# Sequence edits in a minibinder against a Roadblock/LAMTOR2 protein

The target was a Roadblock/LAMTOR2 domain-containing protein from Candidatus Lokiarchaeota archaeon.

Target sequence: MSSNKSQNIPDYEKLSDILIEIKKEGKFSGVFLSYLDGRLLIKETQENYNLKDFIPMIASVLKSADGLGKTIGGRKLNKIIAQLEDISLMILRNNERNMFLTLIINEFSRVNSVLDNINIYFKKINQYC

Starting binder sequence: MKKEIERIFELFKNLDKLKIYFEGDDEPLTISAEEIAYLLKLGFGDLEEILLRLYKEQVKERKKKKKKKE

The two are predicted to dock like this:
């Protein structure tokens, strides 16, 4: 493992620290940072949540929603909520990178707290990838 | 594109609802797995095209509800 100060290679330790901070502030069950091409970059999650198979599909929906926003008058995508039978996901696009966050929401989650700070979190993330 | 639709259809089998929020809209674009499956049977090959159709329909319904309340 090599320490990397280059902006071309992700700093996984710093990114992990940021995801832990998001998870704690929002009381989420899991936090996933992924590329728009469907590759998972890093996760901080409870053991029983495996979204690996969903990440490429989420990326496809996000890209199509971005395209739709441009088509309907240049509207920016705010967020996507995916309600599954037994969990809910919140998907947030990092507009300055080809990346997005996927957050696993539970009954104790503080979604608005994280949404109020999301631009700060993305600014921190952008420093290390 | 057929692979992308099949992947989206697989995701939607597990969904109850998908809500897409755009800045400036009062309500999200809401999609059920049933709506996507129906549109796929009609031969749509592009998820963005499906989303656009649903968006136009839902905007019309929002405007109708707004006018009835006025």
């Amino acid at each position: 493992m090599s320490s990397n100060k280059s902006q071309n290679i992700p700093d996984y330790e710093k990114l992990s620290d940021i995801l832990i901070e998001i998870k704690k502030e929002g009381k989420f069950s899991g936090v996933f940072l992924s590329y728009l091409d469907g590759r998972l970059l890093i996760k901080e999650t409870q053991e029983n949540y495996n979204l690996k198979d969903f990440i490429p599909m989420i990326a496809s929906v996000l890209k199509s929603a971005d395209g739709l926003g441009k088509t309907i008058g240049g509207r920016k995508l705010n967020k996507i909520i995916a309600q599954l039978e037994d969990i809910s996901l919140m998907i947030l696009r990092n507009n300055e990178r080809n990346m997005f966050l996927t957050l696993i929401i539970n009954e104790f989650s503080r979604v608005n707290s994280v949404l109020d700070n999301i631009n700060i979190y993305f600014k921190k993330i952008n420093q290390y990838c | 594109m057929k692979k992308e639709i099949e992947r989206i259809f697989e995701l939607f089998k597990n969904l109850d609802k998908l809500k897409i929020y755009f800045e400036g809209d009062d309500e999200p674009l809401t999609i059920s797995a049933e709506e996507i499956a129906y549109l796929l049977k009609l031969g749509f090959g592009d998820l963005e095209e499906i989303l656009l159709r649903l968006y136009k329909e839902q905007v019309k319904e929002r405007k109708k509800k707004k006018k009835k309340k006025e």

All structures and binding changes were predicted by computation, and none was confirmed by measurement.

## Trial 1

For this binder, L11F, D16K, L18M and Y21F together were predicted to help binding, and the variant became the incumbent. In the binder's first helix, Leu11 had touched only target Phe54, whereas Phe11 also reached Met57, Ile58, Val61 and Leu84. On the binder's first strand, Lys16 added packing against target Gln83 and Glu85, Met18 traded target Ala82 for Val61, and Phe21 kept the tyrosine's contacts. Fuller coverage of a hydrophobic patch plausibly contributed, although no edit was isolated.

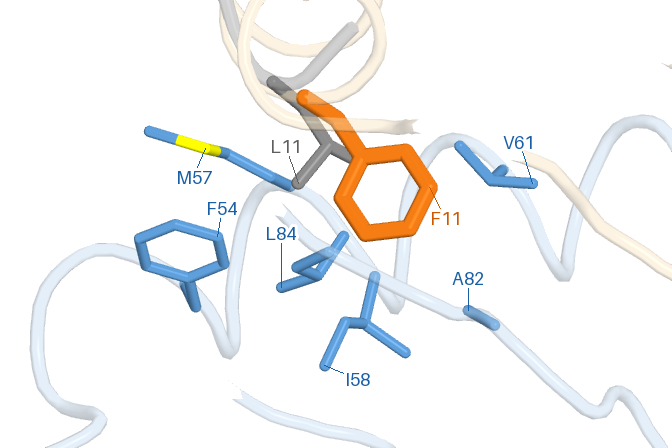
L11F beside target Phe54, Met57, Ile58, Val61 and Leu84, with the old side chain gray, the new one orange and target residues blue. In every panel, a dashed line is a polar contact in that particular model; the text counts only contacts that most of the models share.

## Trial 2

With E4Q, R7E and K16E, the modelled complex seemed more loosely bound than the incumbent. Binder Gln4 lost the glutamate's hydrogen bond to target Ser60, and Glu7 lost the arginine's packing against target Pro56 and Met57. Binder Glu16 kept its backbone bond to target Gln83 but placed a negative charge beside Glu85, a possible source of repulsion.

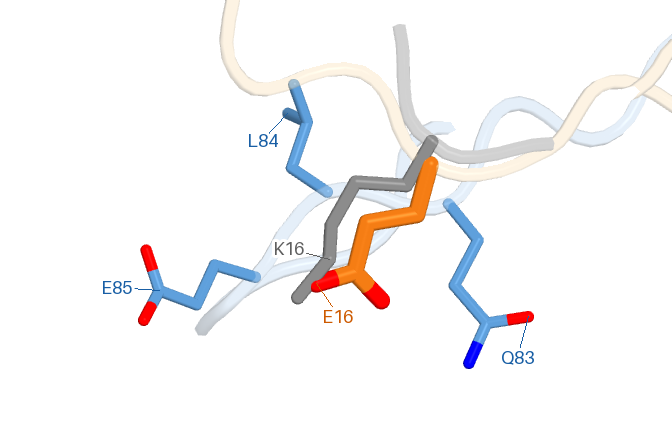
K16E beside target Gln83, Leu84 and Glu85.

## Trial 3

The effect of E4T, M18E, K19I and F22D was to lower predicted affinity sharply. The binder could not be placed reliably, so its new contacts were unknown. In the incumbent, Met18 had rested on target Val61 and Ile80, and Phe22 among target Ala65, Leu68, Gly69, Ile72 and Leu77. Carboxylates are costly to remove from water and probably suited neither nonpolar site.

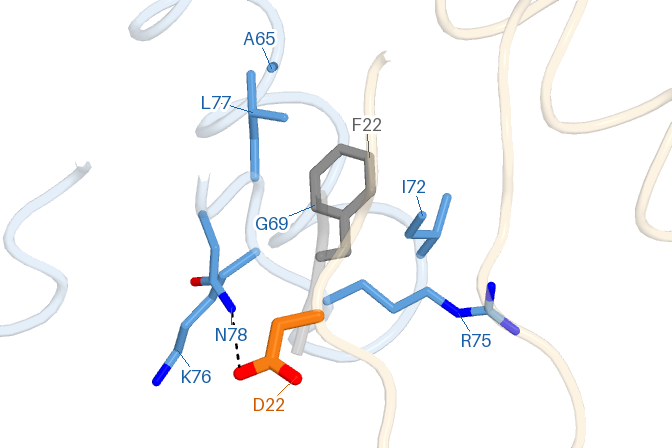
F22D with target Ala65, Gly69, Ile72 and Leu77.

## Trial 4

With E4L, F22M and L51A, the binder appeared in the prediction to bind much less tightly. Binder Leu4 could not hydrogen-bond to target Ser60, Met22 no longer reached target Ile72, and Ala51 lost the leucine's contact with target Ser64. All three replacements were nonpolar, suggesting that hydrophobicity alone could not make up for lost shape and hydrogen bonding.

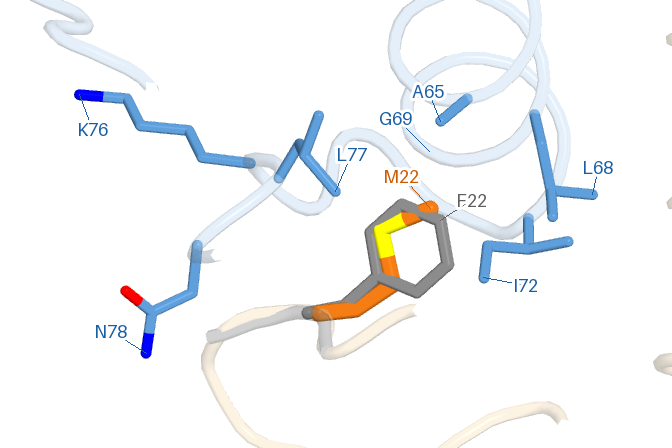
F22M with target Ala65, Leu68, Ile72 and Leu77.

## Trial 5

For the N14Q, K16D, L52K and R62N variant, predicted engagement with the target faded. Binder Gln14 lost a backbone hydrogen bond to target Glu85, and Asp16 gave up the lysine's packing against target Gln83 and Glu85. Binder Lys52 still lay against target Leu68 and Thr71, while position 62 remained off the interface. The losses around target Glu85 offered one explanation.

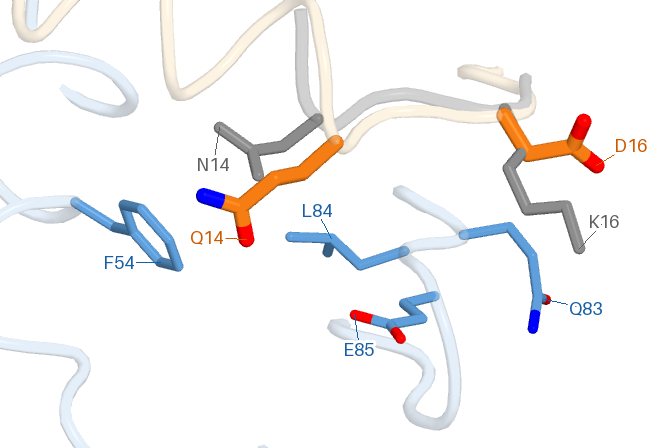
K16D and N14Q with target Phe54, Gln83, Leu84 and Glu85.

## Trial 6

The complex with the binder bearing N14S, D26E and E70Q was predicted to be tighter than with the incumbent, and these edits were carried forward. Binder Ser14 kept the asparagine's contact with target Phe54 and backbone bond to Glu85. Binder positions 26 and 70 made no lasting contact before or after. Although binder Ile8 newly reached target Val61, the contacts did not clearly explain the gain.

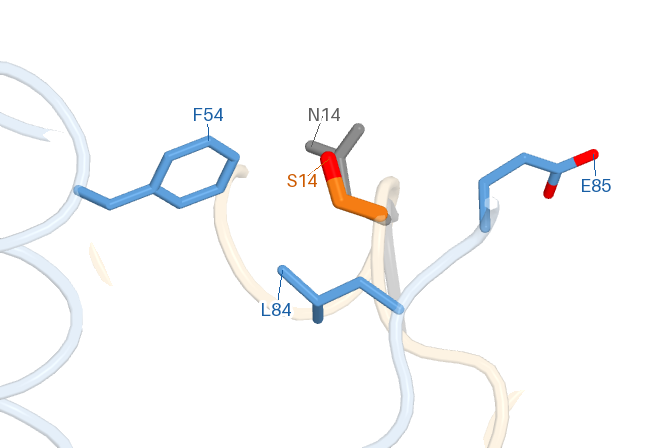
N14S beside target Phe54, Leu84 and Glu85.

## Trial 7

For this binder, E4Q, I8L, F11W and Y55W were predicted to hinder binding. Binder Gln4 lost both the hydrogen bond to target Ser60 and a salt bridge to Lys63, and Trp55 lost the tyrosine's hydrogen bond to target Arg75. Binder Leu8 shifted from target Ser60 and Val61 to Met57, while Trp11 no longer touched target Leu84. The larger rings thus reached no additional residues to offset the missing polar bonds.

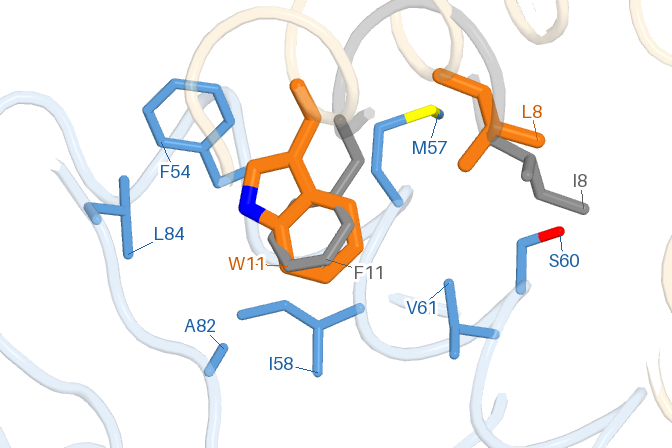
F11W and I8L with target Phe54, Met57, Ser60, Val61 and Leu84.

## Trial 8

With I20M, F22E, L29F and L52V, the modelled complex seemed far more loosely bound. No dependable arrangement of the two chains emerged. Binder Ile20 had contacted target Ala65 and Ile80, and Leu52 had contacted target Leu68 and Thr71. As in trial 3, an acid in place of binder Phe22 was a likely cause, though the other edits could have contributed.

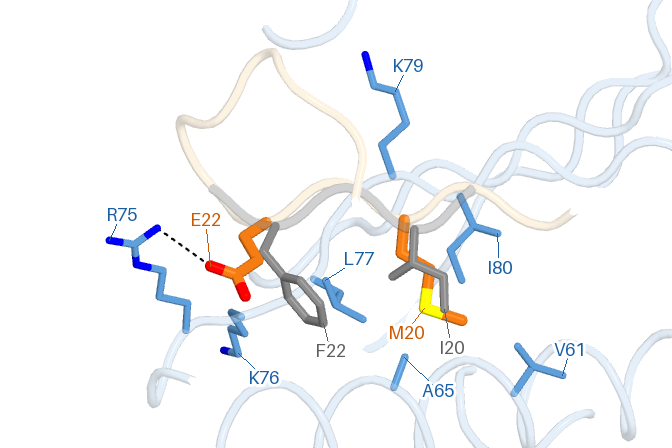
F22E and I20M with target Val61, Ala65, Arg75, Leu77 and Ile80.

## Trial 9

The effect of F11N, K19Q, L52D and Y55L was a large drop in computed affinity. Binder Asn11 retained only target Phe54 from the hydrophobic patch, and Asp52 lost target Thr71. Binder Leu55 moved to target Leu68, giving up Ile72 and the bond to Arg75, while Gln19 preserved the binder's backbone bond to target Ile81. Small polar side chains at binder positions 11 and 52 probably covered their nonpolar partners poorly.

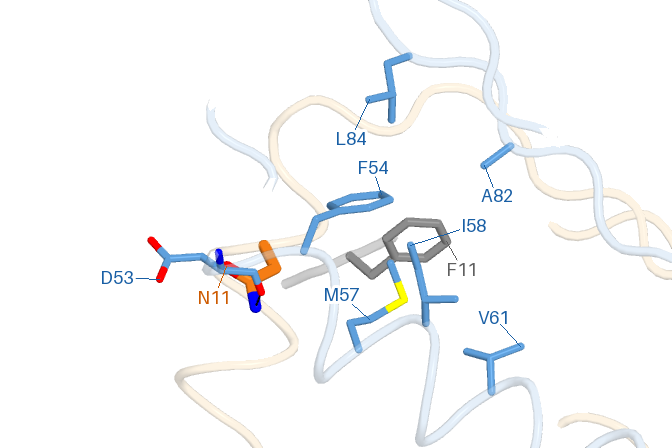
F11N with target Phe54, Met57, Ile58, Val61 and Leu84.

## Trial 10

With R7E, S14K, K17E and F22L, the binder was predicted to hold the target less tightly. Binder Leu22 kept target Leu68 and Leu77 but lost Ala65, Gly69, Ile72 and Arg75, suggesting that it underfilled the site. Binder Glu7 lost target Pro56 and only grazed Met57. The contacts of binder positions 14 and 17 were unchanged.

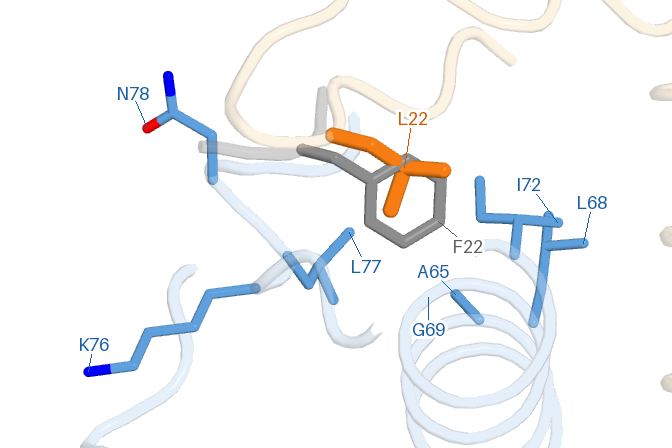
F22L with target Ala65, Leu68, Gly69, Ile72 and Leu77.

## Trial 11

For the M18Q, F21R and L52Q variant, predicted engagement fell steeply. The bound geometry was too uncertain to assign contacts. Each edit had put a polar or charged group in place of a hydrophobic binder residue: Met18 on target Val61 and Ile80, Phe21 on target Lys79 and Ile81, and Leu52 on target Leu68 and Thr71. Binder Arg21 may also have been repelled by target Lys79.

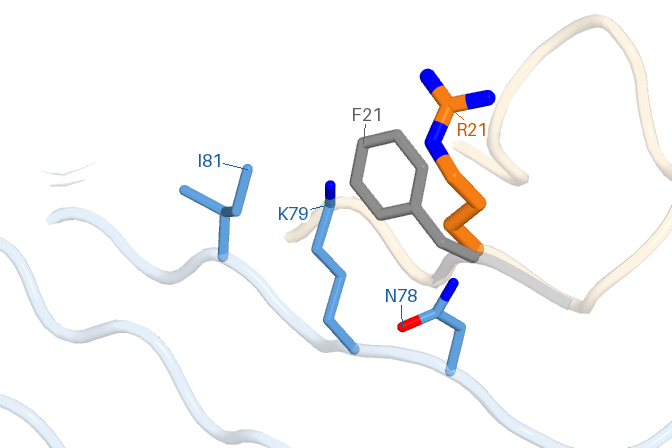
F21R with target Asn78, Lys79 and Ile81.

## Trial 12

The complex with the binder bearing K16V, L39Y, E48Q and V59Q was computed to be tighter, and this variant became the incumbent. Binder Val16 gave up a salt bridge to target Glu85 but added packing against Leu84, and valine's branched side chain generally suits a strand. Binder Gln48 exchanged a hydrogen bond to target Thr71 for one to the Gly67 backbone and left Leu68. Binder positions 39 and 59 made no persistent contact. Which edit produced the gain remained unresolved.

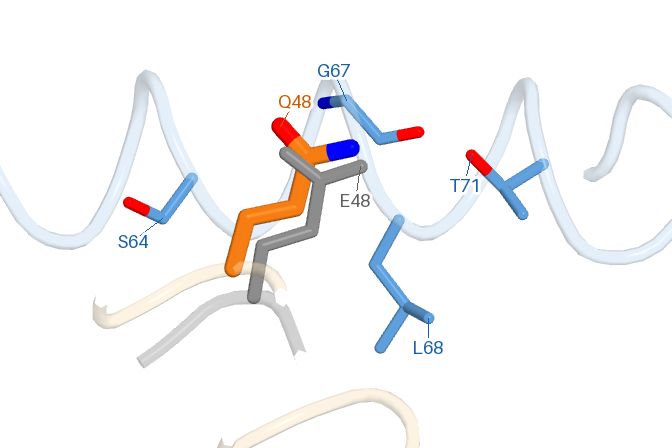
E48Q with target Ser64, Gly67, Leu68 and Thr71.

## Trial 13

For this binder, R7E, F11Q and F12L were predicted to hinder binding severely. Binder Glu7 left target Met57, Gln11 lost target Phe54, and Leu12 touched target Met57 instead of Val61. Removing two neighbouring aromatic rings probably loosened the binder's first helix from the hydrophobic patch, and its Glu4 also lost the bond to target Ser60.

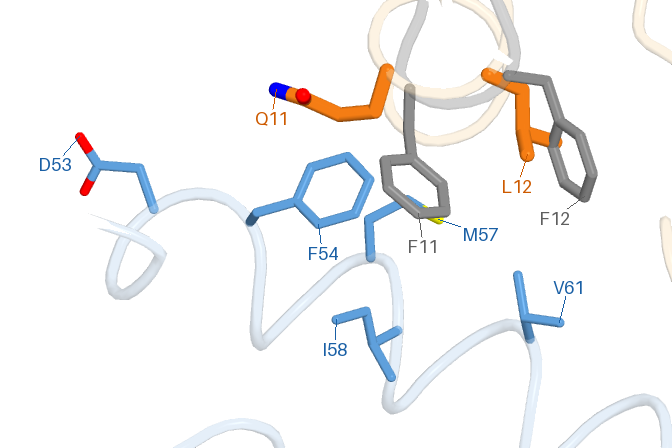
F11Q and F12L with target Phe54, Met57, Ile58 and Val61.

## Trial 14

With F11V, V16R and L47T, the predicted complex seemed much more loosely bound. The smaller binder residues Val11 and Thr47 lost target Met57 and Val61, respectively. Binder Arg16 formed a salt bridge with target Glu85 but stopped packing against Gln83 and Leu84. The new charge pair apparently did not compensate for the reduced packing.

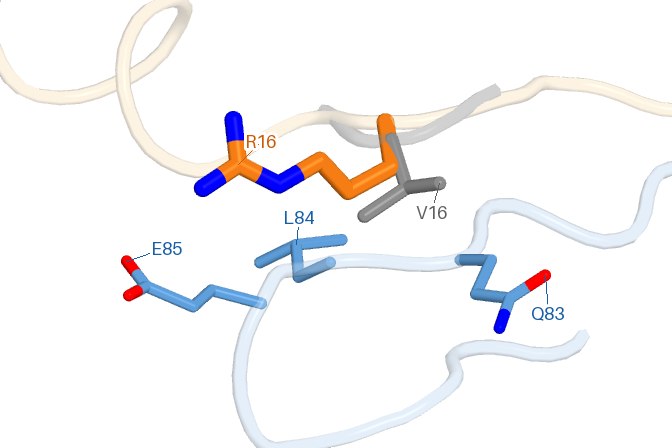
V16R beside target Gln83, Leu84 and Glu85.

## Trial 15

The effect of F11I, V16Y, L29I and L47N was to lower expected affinity greatly. Binder Ile11 exchanged target Met57 for Leu84, and Tyr16 lost packing against target Gln83 and Glu85. Binder Asn47 lost target Val61 and scarcely reached Ser64, while position 29 remained marginal. As in trial 14, losing the ring at binder position 11 together with the leucine at 47 plausibly weakened the nonpolar interface.

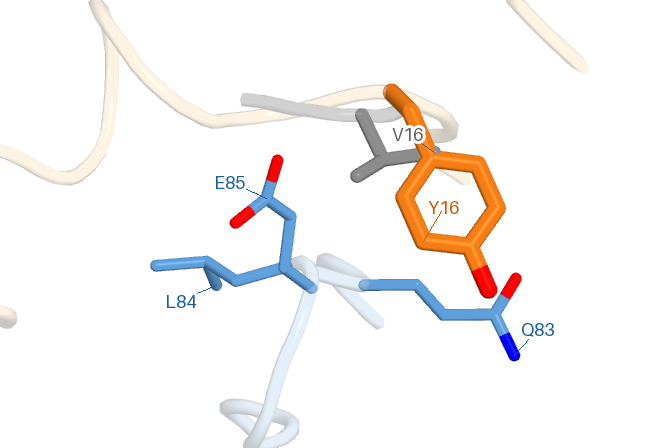
V16Y beside target Gln83, Leu84 and Glu85.

## Trial 16

With F12E, F21A, F22L and L52M, the modelled binder appeared to bind far less tightly. Binder Glu12 lost target Val61, and Ala21 kept its backbone bonds but no longer covered target Lys79 and Ile81. Binder Leu22 again reached only target Leu68 and Leu77. Binder Met52 added target Ile72, apparently too little to offset the removal of three aromatic rings.

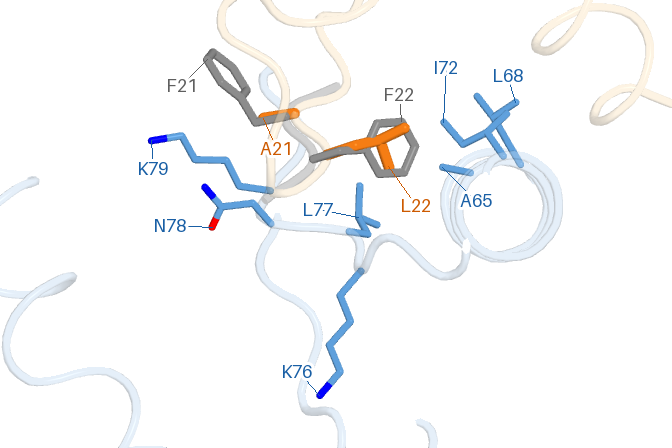
F22L and F21A with target Ala65, Leu68, Ile72, Leu77 and Lys79.

## Trial 17

For the R7E, S14E and E35D variant, predicted engagement remained about steady, and the incumbent was retained. Binder Glu7 kept the arginine's contact with target Met57, Glu14 rested on target Phe54 where serine had only brushed it, and position 35 stayed off the interface. This tolerance suggested that R7E need not have driven the earlier losses in which it appeared.

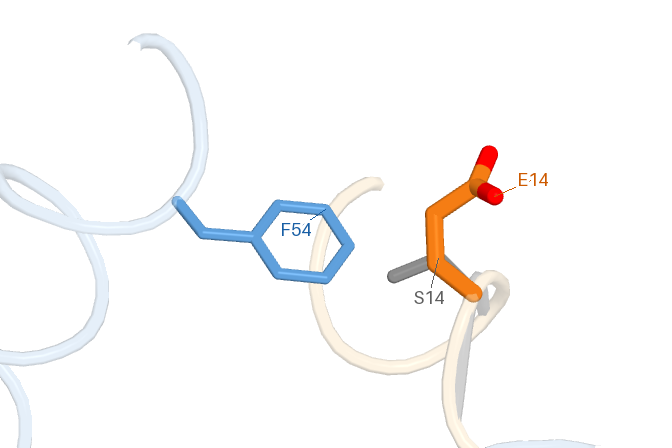
S14E beside target Phe54.

## Trial 18

The complex with the binder bearing F11L, V16A and F22R was predicted to be far looser than with the incumbent. Binder Arg22 touched only target Ile72 and Arg75, leaving Ala65, Leu68, Gly69 and Leu77, consistent with a charged group avoiding a nonpolar site. Binder Leu11 exchanged target Phe54 for Asp53, and Ala16 no longer reached target Leu84 or Glu85.

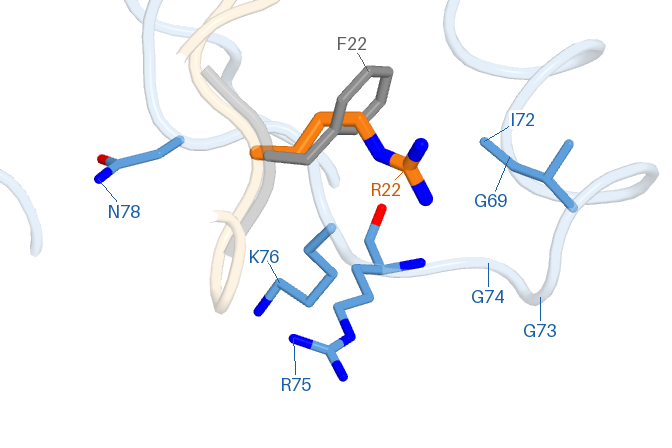
F22R with target Gly69, Ile72, Arg75 and Lys76.

## Trial 19

For this binder, R7E, S14E, I20F and A37G were predicted to hinder binding strongly. The first two edits had been tolerated in trial 17, which pointed toward I20F or A37G. Binder Phe20 added target Val61 and Leu77 to the isoleucine's contacts, but binder Met18 lost target Val61, suggesting crowding. Binder Gly37 made no lasting target contact and may have destabilized the binder's second helix.

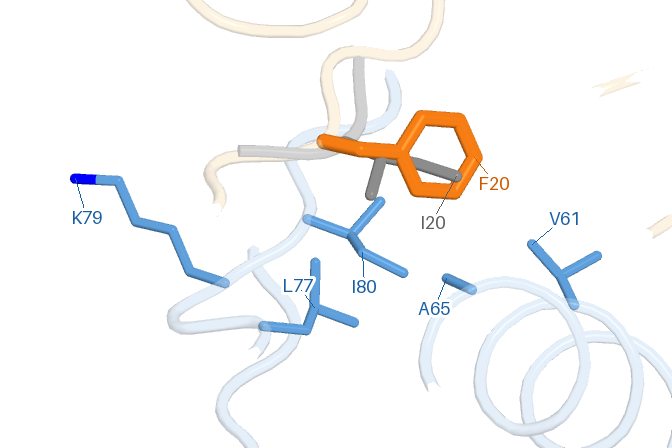
I20F with target Val61, Ala65, Leu77 and Ile80.

## Final design and target preferences

The best design came from trial 12 and was predicted to bind far better than the start. Relative to the starting sequence, it carried L11F, N14S, D16V, L18M, Y21F, D26E, L39Y, E48Q, V59Q and E70Q.

Final binder sequence: MKKEIERIFEFFKSLVKMKIFFEGDEEPLTISAEEIAYYLKLGFGDLQEILLRLYKEQQKERKKKKKKKQ

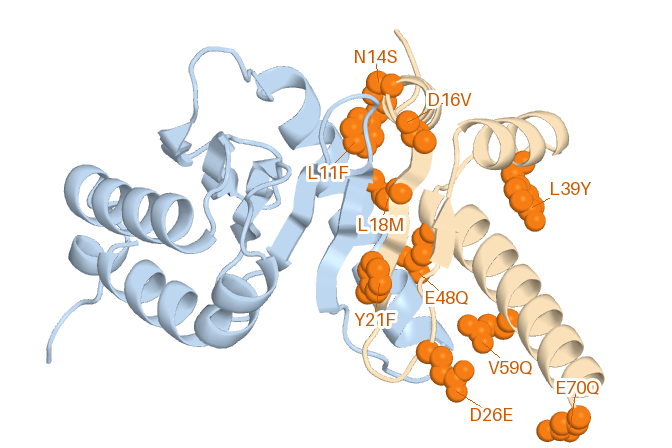
The final complex, with the target pale blue, the binder pale orange and side chains that differ from the start as orange spheres.

The predictions favored a binder whose residues 16 to 23 paired through backbone hydrogen bonds with the target segment from Lys76 to Gln83. The preferred side chains along this strand were hydrophobic: binder Val16 by target Leu84, Met18 and Ile20 on target Ile80, and Phe21 over target Lys79 and Ile81.

Two binder phenylalanines appeared to anchor the interface, Phe11 against target Phe54 and Met57, and Phe22 among target Ala65, Leu68, Ile72 and Leu77. Every variant that replaced either was predicted to bind worse. The favored designs also kept binder Leu47, Leu51, Leu52 and Tyr55 along the target helix from Val61 to Ile72, with hydrogen bonds in the final design from binder Glu4 to target Ser60 and from binder Gln48 to target Gly67.

Because edits always came in groups, these preferences remained inferences. Acidic residues seemed tolerable at binder positions 7 and 14. The predictions argued against charged or polar residues at 11, 12, 18, 21, 22, 47 and 52, against shrinking the aromatic anchors, and, more tentatively, against an acid at 16, extra bulk at 11 or 20, and glycine in the second helix.